Substitutions in a minibinder against a short-chain dehydrogenase

The starting design is a 92-residue minibinder whose four helices lie against a largely hydrophobic helix and nearby loops of its target, a short-chain dehydrogenase. All structures and outcomes here are computed predictions, not laboratory measurements.

Target: MTTALITGTTAGLGAAFARRLARDGHDLVLVARDRQRLERQAVELHDRHGVSASVLAADLTRDDGIAAVEERLADPARPVGLLVNNAGFGQPGRYLQVPVADELRMLRLHCEAVLRLTSAAVPGMRRRGRGAVINVASVAAFAPRGTYGASKAWVVQFTQGAAADLRGEGVRLMALCPGFVRTEFHRRAGMSTGNIPGWMWLDADKVVATALRDLARGRTVSVPDARYKALLGVTRLVPRNALGGLTSRAGRSYGPGREGPDGQDGQDGQDGHDSRKKAD

Starting design: MTLEEFLKELKEKLSKAKNKEEFLEVLMKEFAKFYKEHNDDDDDDLEELLDEFYEAMKEFFEDFSGNFDEYLPEFVEEFIDMLEEFLKFFFQ

Computed backbone of the complex, before any changes:
């Protein structure tokens, strides 16, 4: 289990996965749209950690992009032992205030790509009796947060179901559900991103460490960290009919033109550089 | 009872807790009562929800590095503030 393939690897949580897995001695396949950024990342990881890091430039909102990564994952001569499906967008906006075409592109990236890439990787892992898949979702999976939340809920349910179907075969599948994730960029710049309270921000390296630990323990859902686990527990115990005062303002944060960081799901673990997708 | 009234009462009751174990007992009891007030008595999920919440809170306290008893008033205040802010975010 020496090769890991990571989608959305050039920024945020994807970059943190790449750094940690390289540090741990994994060879890497780095997947993102920007070939030049990938090439620079591959050189840096090799120089720092002495691992092989190959580049696969692909647009996972397109069929030919997904197909290219499927082919790499299915190649028995170059087995992948760990797949991290991290590529994604944040898409702040209310239902019907986001163009349907943009929502469809998000669903292809969040759901179709995850399904297809997982389905391409798992057969080889089963034959070897060893392998793992981390599907990056969000705490938004557990909230009524539009199509974005629904897409992340799909990832959680898909991952849990697939894990159950593969039990006992040496293949581990886990959904990673982070909250807001602060990157080195945010920490260095000291930037505040919108109205997100400071206590809600997670350190990307700690999120990755927690994810890998939960994966090793056989968890099928990881919610880093204990603060988000406790807070999610509260949301399940609070009756919705008691939320009147709070919910009367809930939808305004989603409005078009109000660009929150990736719909409050720890934006840097997804394709956070993707503002041009809103122009389509 | 509204969520705002519940959180105010919860804050008052939690402030009387003498240690982590009593804090957790009060917390589970009060959330169970609040849940039952707004749901049918036949809801079979409550015990499972409370068990999961309890375990998450235990893990949260393991990450807490301070002496709980010395920080109790500040901790209760911050905890209630965190709940309110998160619920606004989560259901917003």
């Amino acid at each position: 289990m020496t090769t890991a393939l990571i989608t959305g690897t050039t920024a945020g949580l994807g970059a943190a996965f790449a750094r940690r897995l390289a540090r741990d001695g994994h060879d890497l396949v780095l997947v993102a749209r920007d070939r030049q950024r990938l090439e620079r990342q591959a050189v840096e990881l090799h120089d720092r950690h002495g691992v092989s890091a190959s580049v696969l430039a692909a647009d996972l909102t397109r069929d030919d992009g997904i197909a290219a990564v499927e082919e790499r994952l299915a190649d028995p001569a170059r087995p992948v032992g760990l797949l991290v499906n991290n590529a994604g967008f944040g898409q702040p906006g209310r239902y019907l205030q986001v163009p349907v075409a943009d929502e469809l592109r998000m669903l292809r990236l969040h759901c179709e790509a995850v399904l297809r890439l997982t389905s391409a990787a798992v057969p080889g892992m089963r034959r070897r009796g060893r392998g793992a898949v981390i599907n990056v979702a969000s705490v938004a999976a557990f909230a009524p947060r539009g199509t974005y939340g629904a897409s992340k809920a799909w990832v959680v349910q898909f991952t849990q179901g697939a894990a159950a179907d593969l039990r006992g075969e040496g293949v581990r599948l886990m959904a990673l559900c982070p909250g807001f994730v602060r990157t080195e960029f945010h920490r260095r710049a000291g930037m505040s991103t919108g109205n997100i309270p400071g206590w809600m921000w997670l350190d990307a390296d700690k999120v990755v460490a927690t994810a890998l630990r939960d994966l090793a323990r056989g968890r099928t859902v990881s919610v880093p960290d204990a603060r988000y686990k406790a807070l999610l527990g509260v949301t399940r115990l609070v009756p919705r009919n008691a939320l009147g005062g709070l919910t009367s303002r809930a939808g305004r944060s989603y409005g078009p033109g109000r660009e929150g960081p990736d719909g409050q799901d720890g934006q840097d673990g997804q394709d956070g550089h993707d503002s041009r997708k809103k122009a389509d | 009872m509204t969520l705002e009234e519940f959180l105010k009462e919860l804050k008052e009751k939690l402030s009387k807790a003498k240690n982590k174990e009593e804090f957790l007992e009060v917390l589970m009891k009060e959330f169970a009562k609040f849940y039952k007030e707004h749901n049918d008595d036949d809801d079979d999920d409550l015990e499972e929800l409370l068990d999961e919440f309890y375990e998450a809170m235990k893990e949260f306290f393991e990450d807490f590095s301070g002496n709980f008893d010395e920080y109790l008033p500040e901790f209760v205040e911050e905890f209630i503030d965190m709940l309110e802010e998160f619920l606004k975010f989560f259901f917003q």

Residues numbered up to 92 below are the binder's, and all higher numbers are the target's. Binder helices 1 and 2 cover V234, L237, V238 and P239. Helix 3 follows the target helix, forming salt bridges from E52 to R236 and from E59 to K229. Helix 4 and the tail set F86, F89, F90 and F91 between that helix and the segments around P144 and M200. This design serves as the current lead until a mutant improves on it.

The first mutant, F91Q, alters a tail residue that rests on P144, T235 and L243. It is predicted to bind more weakly. Glutamine retains only L243, which suggests that a large nonpolar ring is better at spanning the gap between loop and helix.

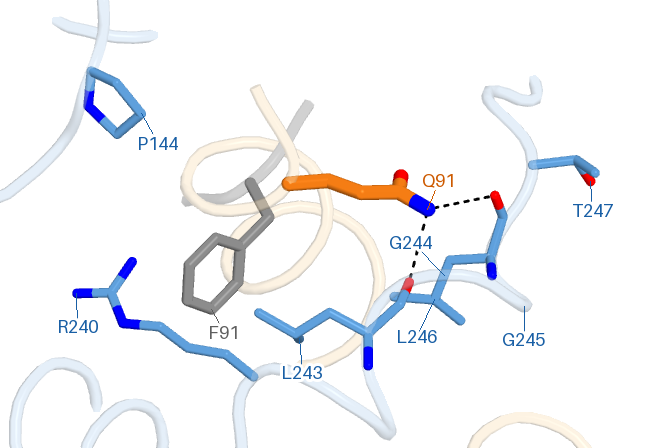
F91Q near P144 and L243, with the old side chain gray, the new one orange and target residues blue. In every panel, a dashed line is a polar contact in that particular model; the text follows the consensus of the predictions, so the two can differ.

E52Y, M82I and E85V together replace the partner of R236, a methionine touching W199 and a glutamate hydrogen-bonded to W199. Predicted binding weakens. Y52 meets K229 and G233, and I82 adds M200 and L231, but V85 only grazes the target. The added packing probably fails to repay the lost salt bridge and hydrogen bond.

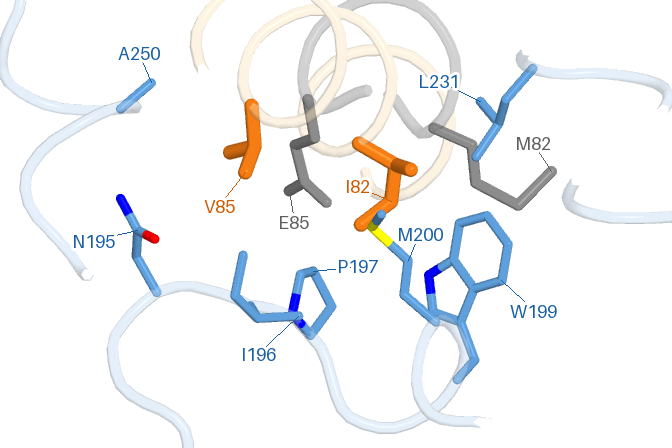
M82I and E85V with target P197, W199, M200 and L231.

E85D shortens the acid bonded to W199, while L87F enlarges a residue lying on V234, T235 and V238. This mutant is predicted to bind more tightly and becomes the current lead. D85 keeps the hydrogen bond and nestles against P197 and W199, and F87 extends its reach to L243 and L246. Fuller coverage of nonpolar surface may explain the gain, though either substitution could be responsible.

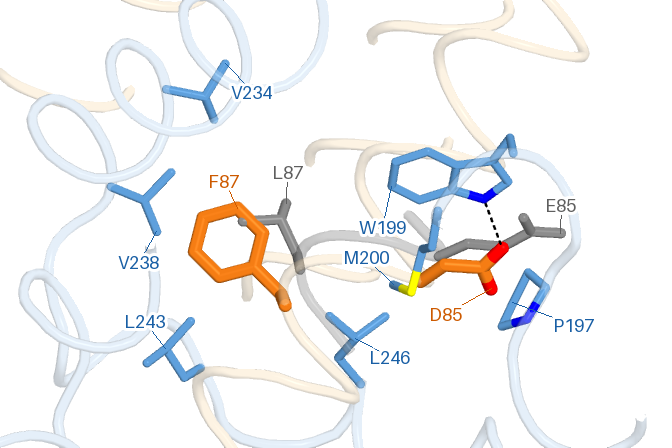
E85D and L87F with target P197, W199, L243 and L246.

In helix 3, F53L changes a ring touching G233, V234 and L237, and M57N a side chain that just brushes A230. The pair is predicted to bind much more weakly. N57 contacts A230, but L53 gives up G233, F87 leaves V234, and L3 loses a backbone hydrogen bond with A242. Placing a polar amide against nonpolar surface may contribute, although its effect is not isolated.

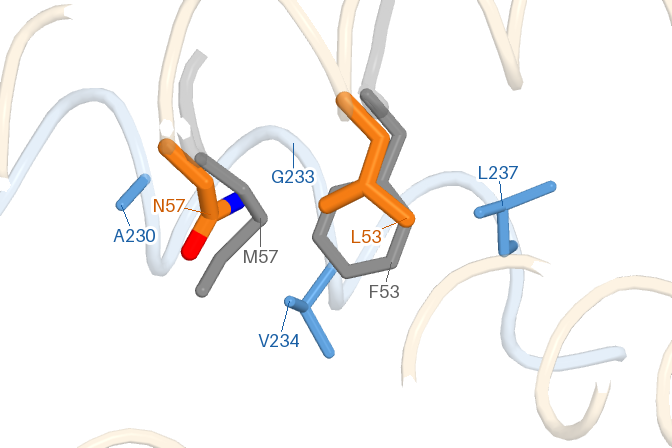
F53L and M57N with target A230, G233, V234 and L237.

K88N replaces a lysine in only marginal contact with L246 and R252. Predicted binding is essentially unchanged, and the current lead stays. Asparagine settles against L246, apparently too peripheral a contact to matter.

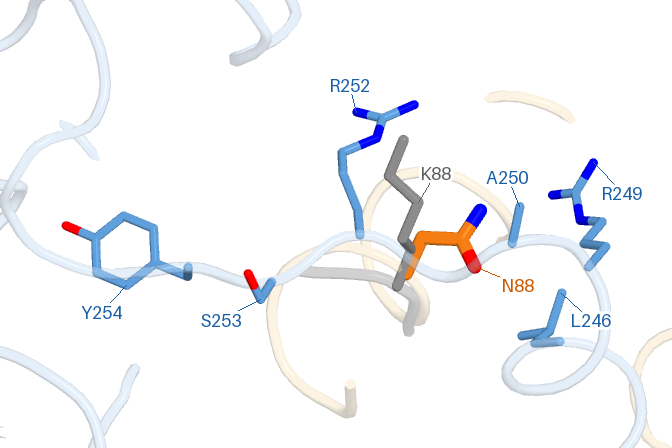
K88N with target L246, R249 and R252.

F60L exchanges the ring lying on A226 and R227 for a smaller aliphatic group. The mutant is predicted to bind more tightly and is carried forward. Leucine touches the same residues, so the contacts do not explain the improvement.

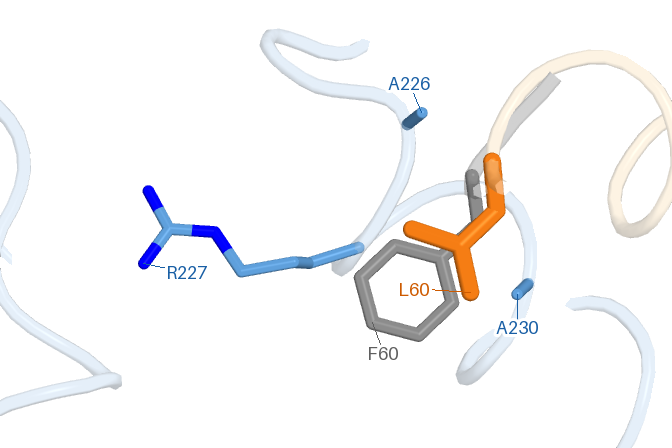
F60L with target A226, R227 and A230.

M82Y alters a residue now touching W199 and R227. It comes with F89Q, at a position whose ring lies on I196 and M200 and whose backbone hydrogen-bonds to R145. Modelled binding is far weaker, and the binder can no longer be placed reliably on the target. Loss of a hydrophobic anchor at 89 is a plausible cause, but there are no trustworthy new contacts to inspect.

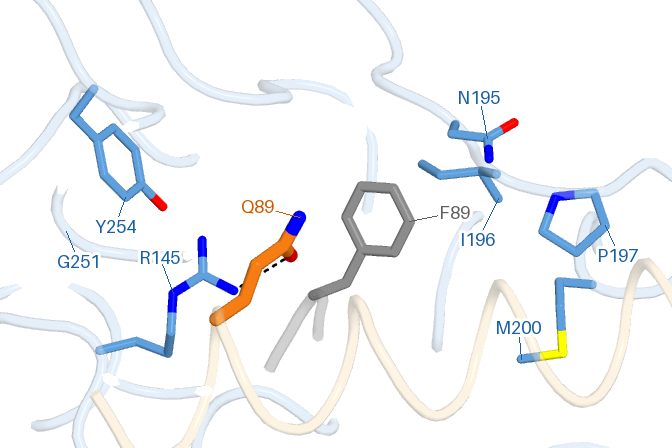
F89Q with target R145, I196 and M200.

E52Q and D85I neutralize two acids, one paired with R236 and the other touching P197 and hydrogen-bonded to W199. The result is predicted to bind more weakly than the current lead. Q52 holds R236 by a hydrogen bond in place of the salt bridge, while I85 keeps only P197. As with the earlier substitutions at these positions, the carboxylates appear useful, though their contributions cannot be separated.

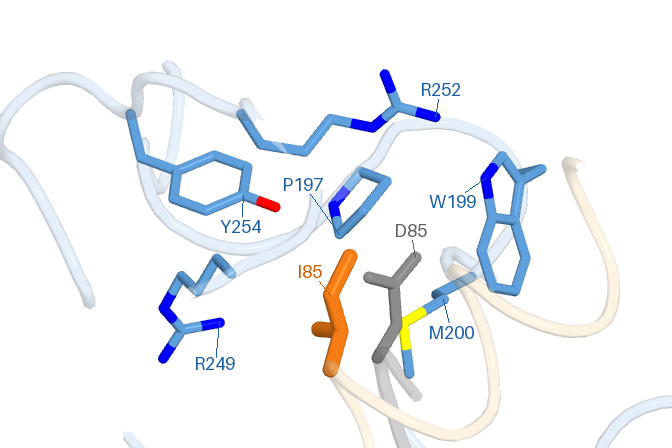
D85I with target P197, W199 and M200.

E59D shortens the glutamate that touches A226 and pairs with K229, and F89P puts proline at the position engaging R145, I196 and M200. Predicted affinity falls sharply. D59 preserves the salt bridge, but P89 makes no stable contact and the binder shifts. Proline is the likelier cause, since it removes the aromatic ring and tends to disrupt helices.

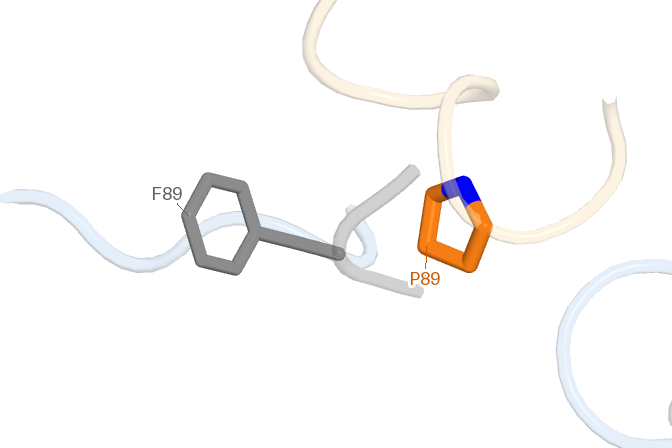
F89P, with the old binder laid onto the new pose.

L49R and L60W replace two leucines, the first against R236 and L237 and the second against A226 and R227. Tighter binding is predicted, making this the current lead. R49 retains both neighbors and hydrogen-bonds to the backbone of R236, despite the nearby like charge. W60 additionally covers A230. The new bond, the broader ring or both may account for the gain.

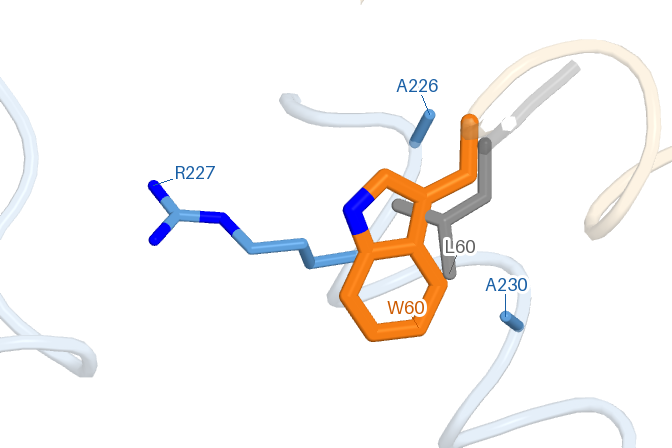
L60W with target A226, R227 and A230.

The next mutant combines F53L, L83T and Q92N. Beforehand, F53 touches A230, G233, V234 and L237, L83 lies on L231 and V234, and Q92 meets R252. The combination is predicted to bind more tightly, and all three substitutions are kept. L53 loses G233, T83 barely reaches its old partners, and N92 moves to A250. These sparser contacts offer no clear explanation. Leucine is evidently acceptable at 53 here, pointing to M57N or the different background as the source of the earlier loss.

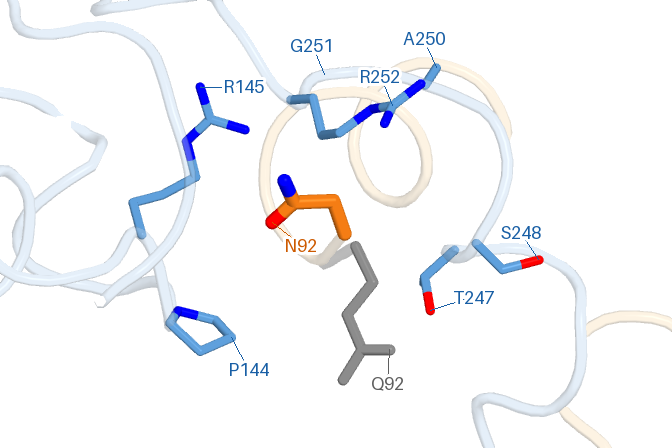
Q92N with target A250, G251 and R252.

A56W, M82Y and K88Y introduce aromatic rings where alanine touches K229 and A230, methionine touches W199, and lysine touches L246 and A250. The mutant is predicted to bind about as tightly as the current lead and is not adopted. W56 adds G233, Y82 adds R227, and Y88 turns to S253. Gains and losses elsewhere may cancel. Tolerance of Y82 here makes F89Q the stronger suspect in their earlier pairing.

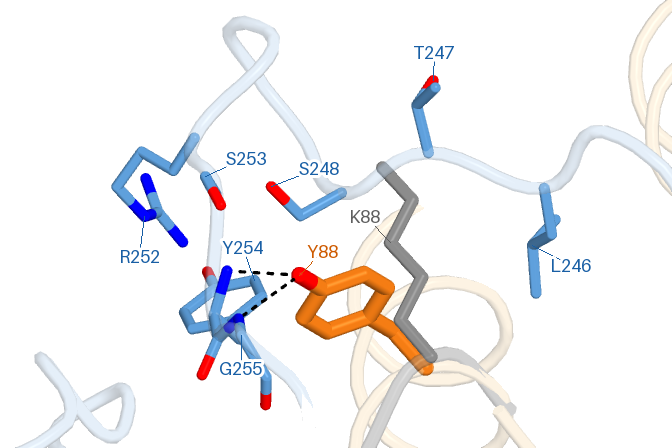
K88Y with target L246, R252 and S253.

R49I replaces the arginine that lies along R236 and L237 and bonds to the R236 backbone, while F79M changes a ring that scarcely reaches V234. Much weaker binding is predicted, with no dependable placement of the binder. Isoleucine cannot make the side-chain hydrogen bond, but neither could the original leucine, which allowed a defined complex. Its branched shape, or a loss of support from F79 within the binder's fold, may therefore matter too.

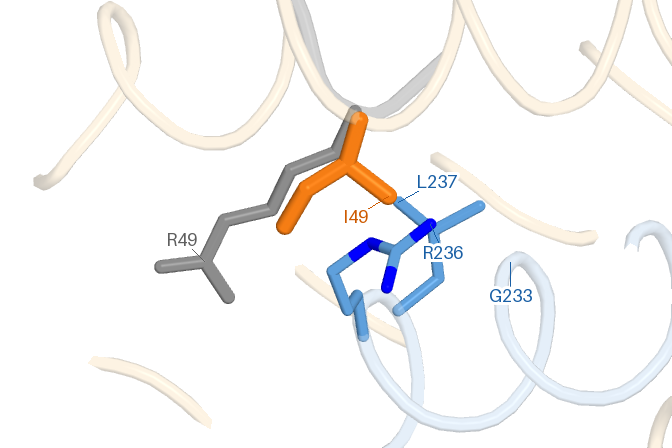
R49I laid onto the earlier design's pose, with target G233, R236 and L237.

M57I changes the methionine at the edge of A230. Predicted affinity stays about level, so methionine is retained. Isoleucine makes fuller contact with A230, but this small nonpolar addition seems to bring little.

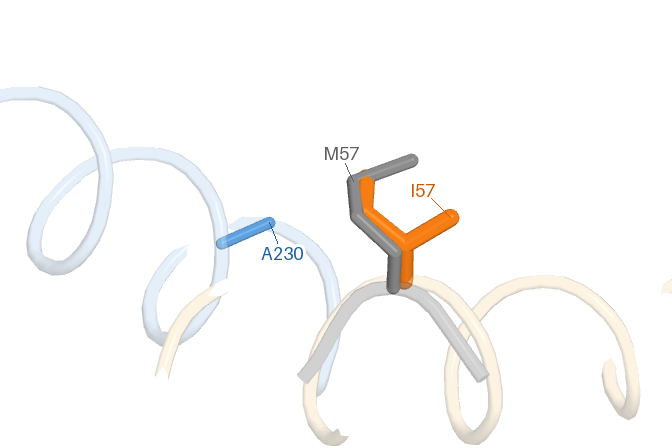
M57I with target A230.

The best design overall carries L49R, F53L, F60W, L83T, E85D, L87F and Q92N. It is predicted to bind much more tightly than the starting design, with a confidently modelled interface.

Best design: MTLEEFLKELKEKLSKAKNKEEFLEVLMKEFAKFYKEHNDDDDDDLEERLDELYEAMKEWFEDFSGNFDEYLPEFVEEFIDMTEDFFKFFFN

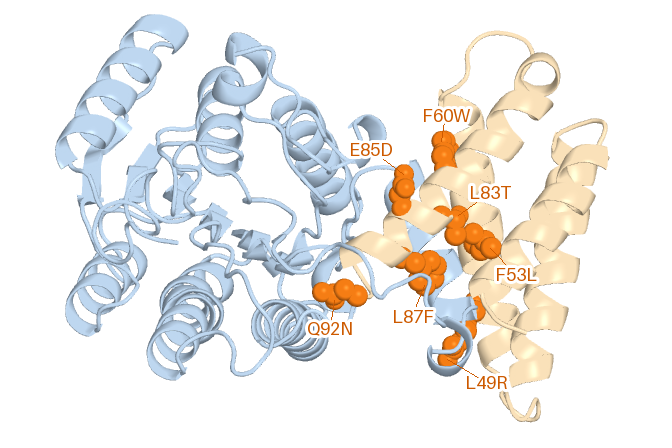
The final complex, with the target pale blue, the binder pale orange and side chains that differ from the start as orange spheres.

The predictions favor a broad hydrophobic face bordered by polar partners. Binder F86, F87, F89, F90 and F91 form an aromatic cluster against the Y228–V238 stretch and neighboring loops, while L3, F31, F34, L50 and L53 cover the patch around V234, L237 and V238. At the border, the favored design has acids at 52 and 59 for R236 and K229, aspartate at 85 for W199, arginine at 49 for the R236 backbone, and tryptophan at 60 over A226 and A230. Several of these preferences rest on combined substitutions or on contacts alone. Positions 56, 82 and 88 appear permissive, and extra bulk there brings no net predicted gain. The changes to avoid are glutamine at 91 and, on evidence from combinations, glutamine or proline at 89, asparagine at 57, removal of both acids at 52 and 85, and R49I together with F79M.